Substitutions in an antibody Fv against a Blastomonas Rieske domain-containing protein

Target, a Rieske domain-containing protein from Blastomonas: MTFTPVTPSDIAPGTTRFVQHEGAAFLVVRDGDGRVHALDGLCSHALLPLAGARVRRGHVICPHHGARFDITTGAAKGPPAHCGVSHYPAQEKDGMIELDLNP

Starting Fv, numbered sequentially along each of VH and VL: VH: QVQLQQSGPRLVRPSQTLSLTCAISGDSSSGNFILWSWIRQSPSRGLEWLGRTYLRPRGRNDYAVSVKSRITVNPDTSRNQFTLQLNSVTPEDTALYYCAREVVILEGGYYSYFDYWGQGTLVTVSS VL: QSALTQPASVSGSPGQSITISCTGTSSEFRSIDGVNWYQQHPDKAPKVLLYEVTKRPSGVSSRFSGSKSGNTASLTISGLQAEDQADYHCSSLLRNGDVVFGGGTKLTVL

This is the structural model for those sequences.
Amino acid sequence: MTFTPVTPSDIAPGTTRFVQHEGAAFLVVRDGDGRVHALDGLCSHALLPLAGARVRRGHVICPHHGARFDITTGAAKGPPAHCGVSHYPAQEKDGMIELDLNP
Amino acid sequence: QVQLQQSGPRLVRPSQTLSLTCAISGDSSSGNFILWSWIRQSPSRGLEWLGRTYLRPRGRNDYAVSVKSRITVNPDTSRNQFTLQLNSVTPEDTALYYCAREVVILEGGYYSYFDYWGQGTLVTVSS
Amino acid sequence: QSALTQPASVSGSPGQSITISCTGTSSEFRSIDGVNWYQQHPDKAPKVLLYEVTKRPSGVSSRFSGSKSGNTASLTISGLQAEDQADYHCSSLLRNGDVVFGGGTKLTVL
């Protein structure tokens, strides 16, 4: 795995941050336990950003139409989404959140 | 300065698979959200968007409803290219096929447009 | 039928201004605010002229301008020149994120 710094670690527990990095978008999630997760920044239901998504009970909720995605896998939790979003390995190092963006 | 170079067979028989490749050169995608699309053009249907790829590991693909059952777009990030496969073709699939870079503007509008296009490949589906 | 409707053809004389319309006609249409315009000369790929109705990429002449009213976006070409003779296409996003194009407009410069 090769981790790339993408955003500072100052994300509050139970919140998300929409991050643009080198021509791509990601949704970084800090769960209630303080762990970080990263998903694709675009909702699979439509070509719309997950910016402002809320995290509830292990899922993010797309603010546009309420599509739900598991924060650990990206898997869709039923309609309106028909497929999940990508999940990226994430870690914290030296005050930065880092993602594995390699295959 | 981005260039899109298309390649692939120009004659395909009915019921076979149409396969085209788009190779990308030049790199100035920094600061933009970029997707990569296939679009075709025929006299009877005009321009018709077919699908797009995120062209990154673990990226996503979206397909037009009209072809969703027959289409696959295959990203190849290691060679900076992506392919179109359209299965079970008929003469109705005869068209000029383009690949294009799709710029997504996330602030304000959540919209997209195509700023760079390949040279086009005329594919004929005929017995 | 396309969700975006354009006139089949328009014409004008050198130096005049002309306008090409693009009207959203389907409930699946996301918004008029996302309409783009492309110019296509014979045997060439389309080239973007405008995006988001009014925005002009670097290198596109200010003779090309855009506007909207209701569900109709318009491309205006001022100071018409012979090289403006081409096909013009509008496009936008549907609500589901699919791209749709209008039927195209052939501009003839007289």

All structures and binding outcomes described here were computed, and none was measured in an experiment.

Trial 1. P to V at VH position 57, in CDR-H2, was computed to be strongly favorable relative to the starting design. The proline had rested against target N102 and P103, whereas valine lay among target A24, F26, Y88 and L101, a hydrophobic group that probably suited its branched, nonpolar side chain. VH F33 also gained contact with target F18 and Q20, and VH Y54 formed a hydrogen bond to target D40, although VH R56 and R58 gave up some contacts. This variant became the running best.

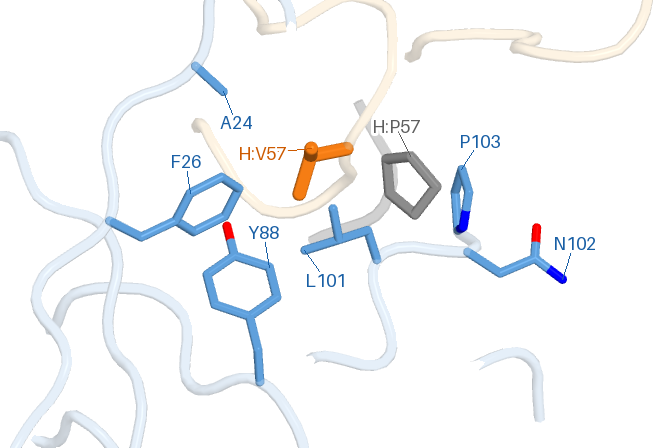
P to V at VH position 57, with the old side chain in gray, the new one in orange, and target A24, F26, Y88, L101, N102 and P103 in blue. In every panel, a dashed line is a polar contact in that particular model; only those that persist from model to model count as bonds in the text.

Trial 2. G to L at VH position 59, in CDR-H2, was computed to be highly unfavorable against the running best. The glycine backbone had hydrogen-bonded to target S86. Leucine exchanged that bond for packing against target Y88, and VH F33 lost target F18, Q20 and A24. Making room for a bulky side chain may have shifted the neighboring loop, and glycine was retained.

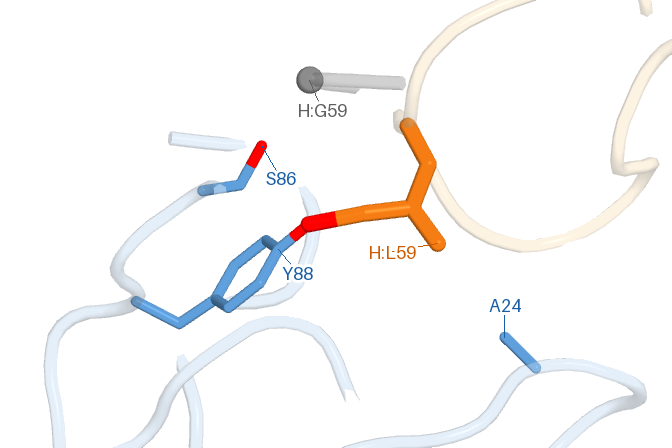
G to L at VH position 59, beside target A24, S86 and Y88.

Trial 3. For R to E at VH position 60, in CDR-H2, the computed effect was strongly unfavorable. Arginine had formed a salt bridge with target D40 and had lain against target L42, hydrogen-bonding to its backbone. The variant could not be placed reliably on the target, but repulsion between glutamate and target D40 was a likely cause. Arginine stayed.

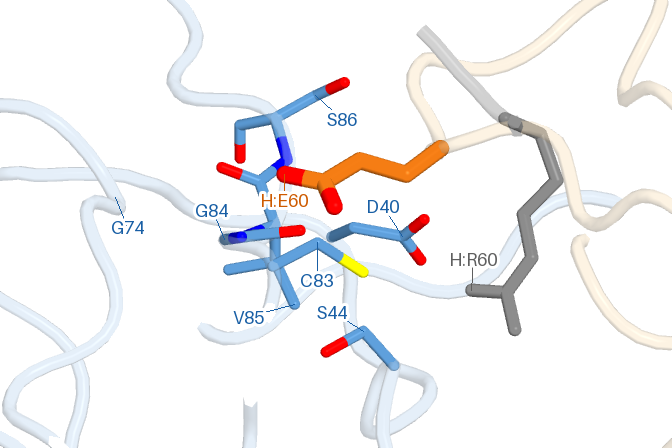
R to E at VH position 60, with the variant laid onto the earlier design's pose near target D40, S44 and S86.

Trial 4. The substitution of R to E at VH position 52, in CDR-H2, was computed to be unfavorable by a wide margin and was dropped. Arginine had only grazed target L47, and the glutamate variant had no dependable binding pose. So slight a contact did not explain the loss, though the charge reversal may have disturbed the loop or its electrostatic surroundings.

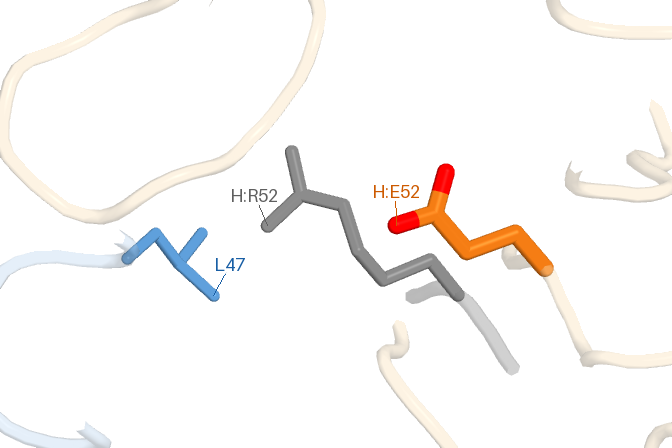
R to E at VH position 52, shown with target L47.

Trial 5. G to L at VL position 97, in CDR-L3, was computed to be markedly unfavorable. Glycine had skimmed target A46 and L47. Leucine packed against target L47, and VH Y110 reached target L42, but VH F33 lost target F18 and Q20, and VH Y54 lost its hydrogen bond to target D40. The local gain apparently came at the expense of the fit elsewhere, and the running best stood.

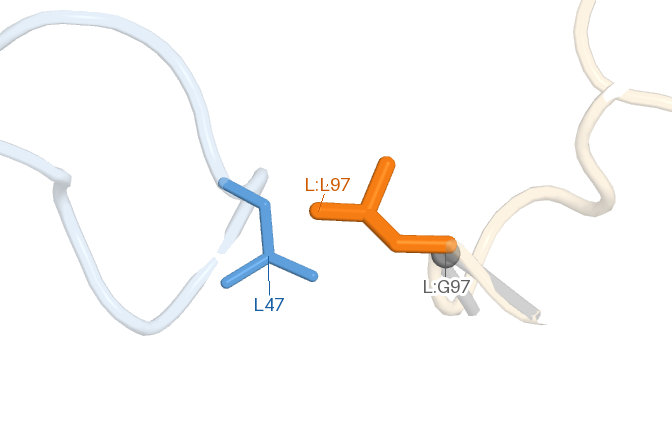
G to L at VL position 97 near target L47, with the old binder laid onto the new pose.

Trial 6. Changing R to W at VH position 56, in CDR-H2, gave a very unfavorable computed result. In the running best, this arginine lay against target E22 and formed a salt bridge with it. A neutral, bulky indole could not supply that charge pairing, which may be why the variant's placement was uncertain. Arginine was kept.

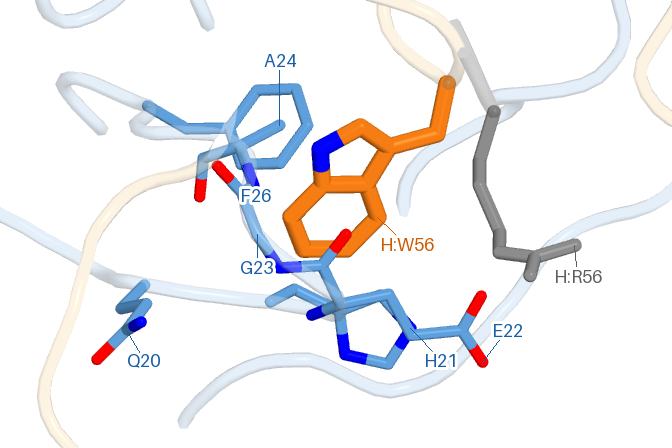
R to W at VH position 56, with the variant superposed on the earlier design's pose near target Q20, H21, E22, G23, A24 and F26.

Trial 7. R to G at VH position 58, in CDR-H2, was computed to be strongly unfavorable and was not carried forward. The arginine had hydrogen-bonded to target Y88 through its own backbone, which glycine could in principle also do, yet no reliable pose emerged. The contact alone did not account for this. Greater loop flexibility or the loss of positive charge might have contributed.

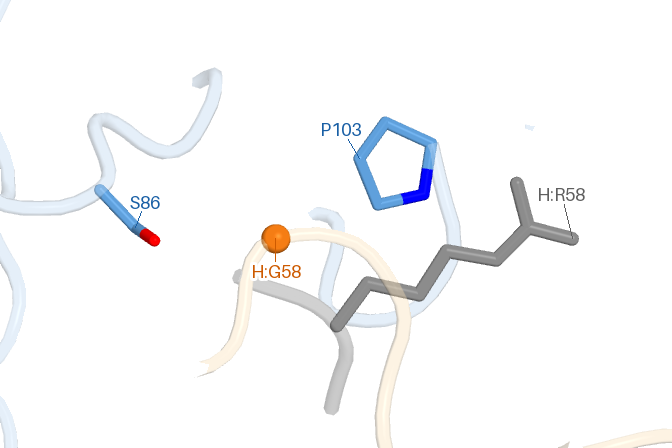
R to G at VH position 58, alongside target S86 and P103.

Trial 8. With R to I at VL position 30, in CDR-L1, the computed change was heavily unfavorable. Arginine had made light contact with target A46, L47 and L48. Isoleucine held no consistent contact with the target, and VH R60 stopped packing against target L42. Despite the nonpolar neighbors, arginine's reach or polar tip seemed to matter, and it remained in the running best.

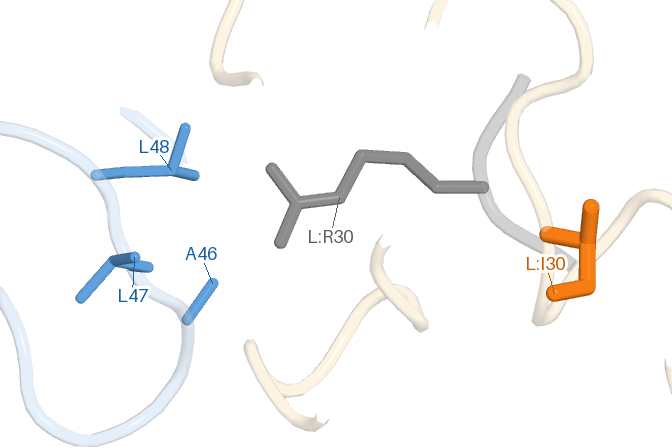
R to I at VL position 30, with target A46, L47 and L48.

Trial 9. R to D at VH position 58, in CDR-H2, was computed to be highly unfavorable. The backbone hydrogen bond to target Y88 could no longer be assessed, because the modelled complex was too uncertain. Since glycine and aspartate both fared badly, the loss of arginine's length or positive charge was a simpler explanation than flexibility alone. The running best was unchanged.

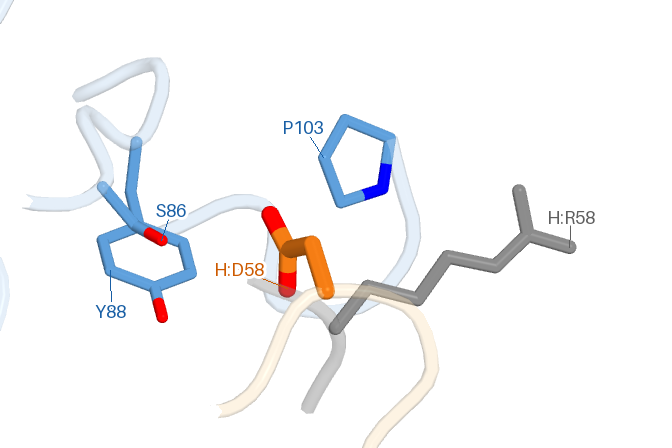
R to D at VH position 58, near target S86, Y88 and P103.

Trial 10. N to M at VL position 96, in CDR-L3, was computed to be roughly neutral. Asparagine had brushed target H45 and A46, while methionine sat more fully against H45. VH R58 gained packing with target Y88 and hydrogen bonds to the backbones of target D100 and N102, but VH F33 lost target F18, and VH Y110 lost target L48 and P49. Gains and losses appeared to cancel, and asparagine was kept.

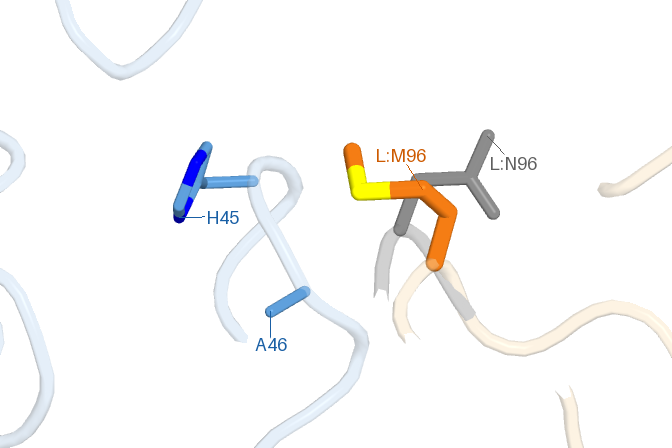
N to M at VL position 96, beside target H45 and A46.

Trial 11. The computed effect of F to W at VH position 33, in CDR-H1, was strongly unfavorable. Phenylalanine had fitted against target F18, Q20, A24 and A25, whereas the tryptophan variant had no trustworthy placement. The larger ring system may have been too much for this space, and the substitution was set aside.

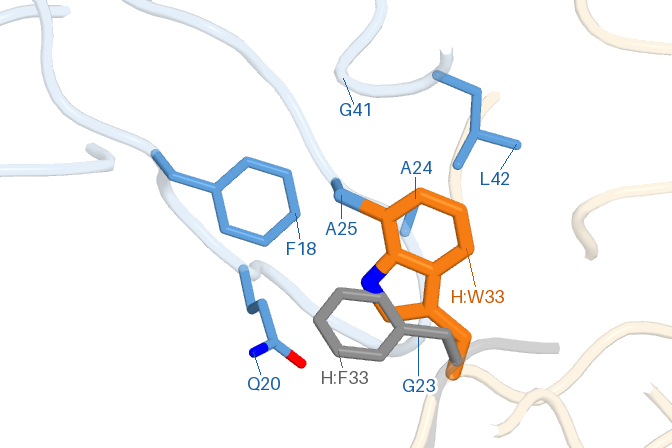
F to W at VH position 33, among target F18, Q20, A24, A25 and L42.

Trial 12. F to Y at VH position 33 was computed to be very unfavorable. Tyrosine added only a hydroxyl to the ring that had met target F18, Q20, A24 and A25, yet the binding pose became uncertain. Together with the tryptophan result, this suggested little tolerance for extra size or for a polar group on the ring. The running best stood.

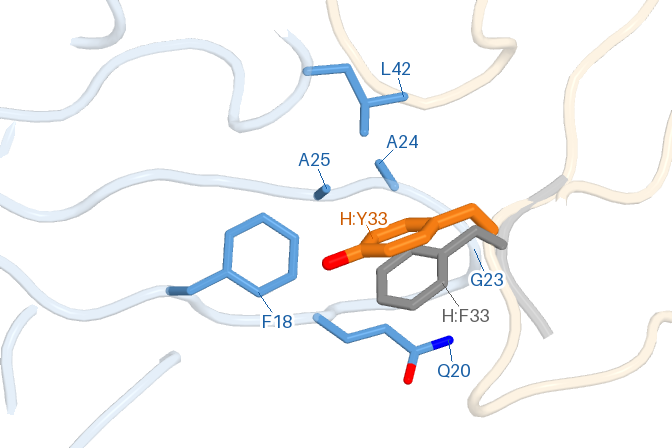
F to Y at VH position 33, with the variant laid onto the earlier design's pose by target F18, Q20, A24 and A25.

Trial 13. F to V at VH position 33 was computed to be favorable. Valine kept contact with target Q20 and A25 while giving up F18 and A24, and VH R58 gained packing against target Y88. Across the variants at this position, a compact nonpolar side chain seemed to suit a tight space, perhaps letting CDR-H2 settle more closely. This variant became the running best.

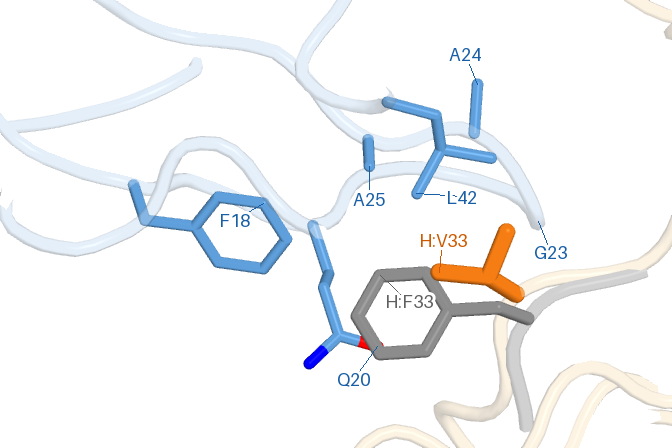
F to V at VH position 33, shown with target F18, Q20, A24, A25 and L42.

Trial 14. Y to F at VH position 54, in CDR-H2, was computed to be unfavorable by a large margin. Tyrosine had packed against target A24 and D40 and hydrogen-bonded to D40 and to the backbone of target A25. Phenylalanine retained only the A24 contact, and VH V33 lost target Q20. Because these side chains differ only by the hydroxyl, its hydrogen bonds were the likely anchor. Tyrosine stayed.

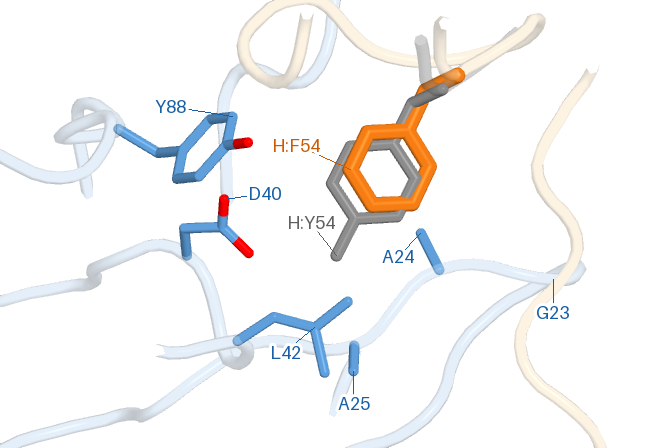
Y to F at VH position 54, near target A24, A25, D40 and L42.

Trial 15. G to D at VH position 31, in CDR-H1, and L to V at VH position 106, in CDR-H3, together made little computed difference. Aspartate, like glycine, only skirted target Q20. The shorter valine lost leucine's contact with target Q20 but still met target F18 and P49, which may have preserved the useful hydrophobic packing. The individual effects were not separated, and neither substitution was carried forward.

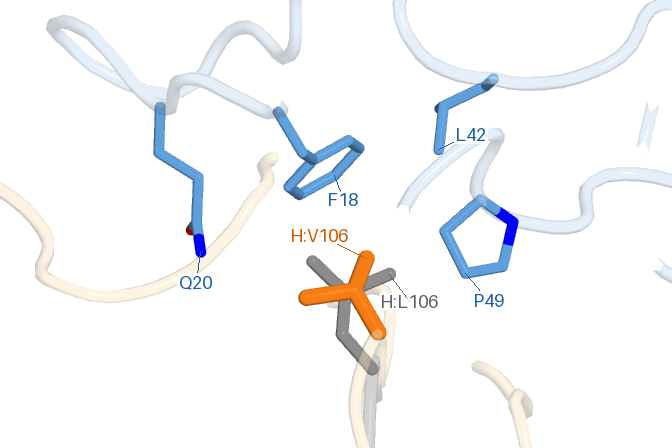
L to V at VH position 106, with target F18, Q20, L42 and P49.

Trial 16. N to Y at VH position 32, in CDR-H1, combined with Y to T at VH position 110, in CDR-H3, was computed to be favorable. VH position 32 stayed in marginal contact with target Q20 and G23. At VH position 110, tyrosine had lain against target L48, P49 and H64, whereas threonine met target L47 and L48 and hydrogen-bonded to the L47 backbone. VH R58 gained target S86, while VH V33 lost target A25 and VH R52 lost target L47. The new hydrogen bond was a plausible contributor, but neither substitution was tried alone, so neither could be credited. Both entered the running best.

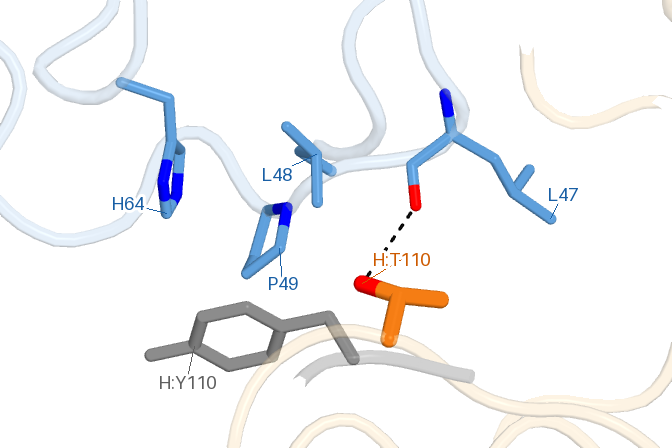
Y to T at VH position 110, beside target L47, L48, P49 and H64.

The overall best design came from trial 16 and was computed to be far more favorable than the start. Its VH carried N to Y at position 32, F to V at position 33, P to V at position 57 and Y to T at position 110, and its VL was unchanged. Its interface was predicted with confidence.

Final Fv: VH: QVQLQQSGPRLVRPSQTLSLTCAISGDSSSGYVILWSWIRQSPSRGLEWLGRTYLRVRGRNDYAVSVKSRITVNPDTSRNQFTLQLNSVTPEDTALYYCAREVVILEGGTYSYFDYWGQGTLVTVSS VL: QSALTQPASVSGSPGQSITISCTGTSSEFRSIDGVNWYQQHPDKAPKVLLYEVTKRPSGVSSRFSGSKSGNTASLTISGLQAEDQADYHCSSLLRNGDVVFGGGTKLTVL

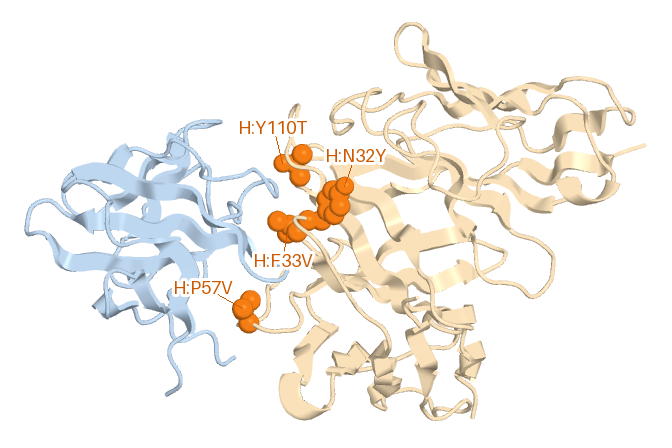
The whole final complex, with the target in pale blue, the binder in pale orange and the side chains that differ from the start as orange spheres.

Against this target, the predictions favored an interface built around CDR-H2. They preferred valine at VH position 57 against target A24, F26 and L101, and both the hydroxyl of VH Y54 and the positive charge of VH R60 at target D40. Arginine was also preferred at VH positions 52, 56 and 58 and at VL position 30, although the contacts explained this only in part.

Around that core, the predictions favored a small nonpolar side chain at VH position 33, next to the backbone hydrogen bond between VH I34 and target G23. Aliphatic side chains at VH positions 35 and 106 covered target L47, F18 and P49. VH T110, favored in combination with VH Y32, supplied a hydrogen bond to the target L47 backbone. The predictions argued against tryptophan or tyrosine at VH position 33, leucine in place of glycine at VH position 59 or VL position 97, removal of the VH Y54 hydroxyl, and acidic residues at VH positions 52, 58 and 60.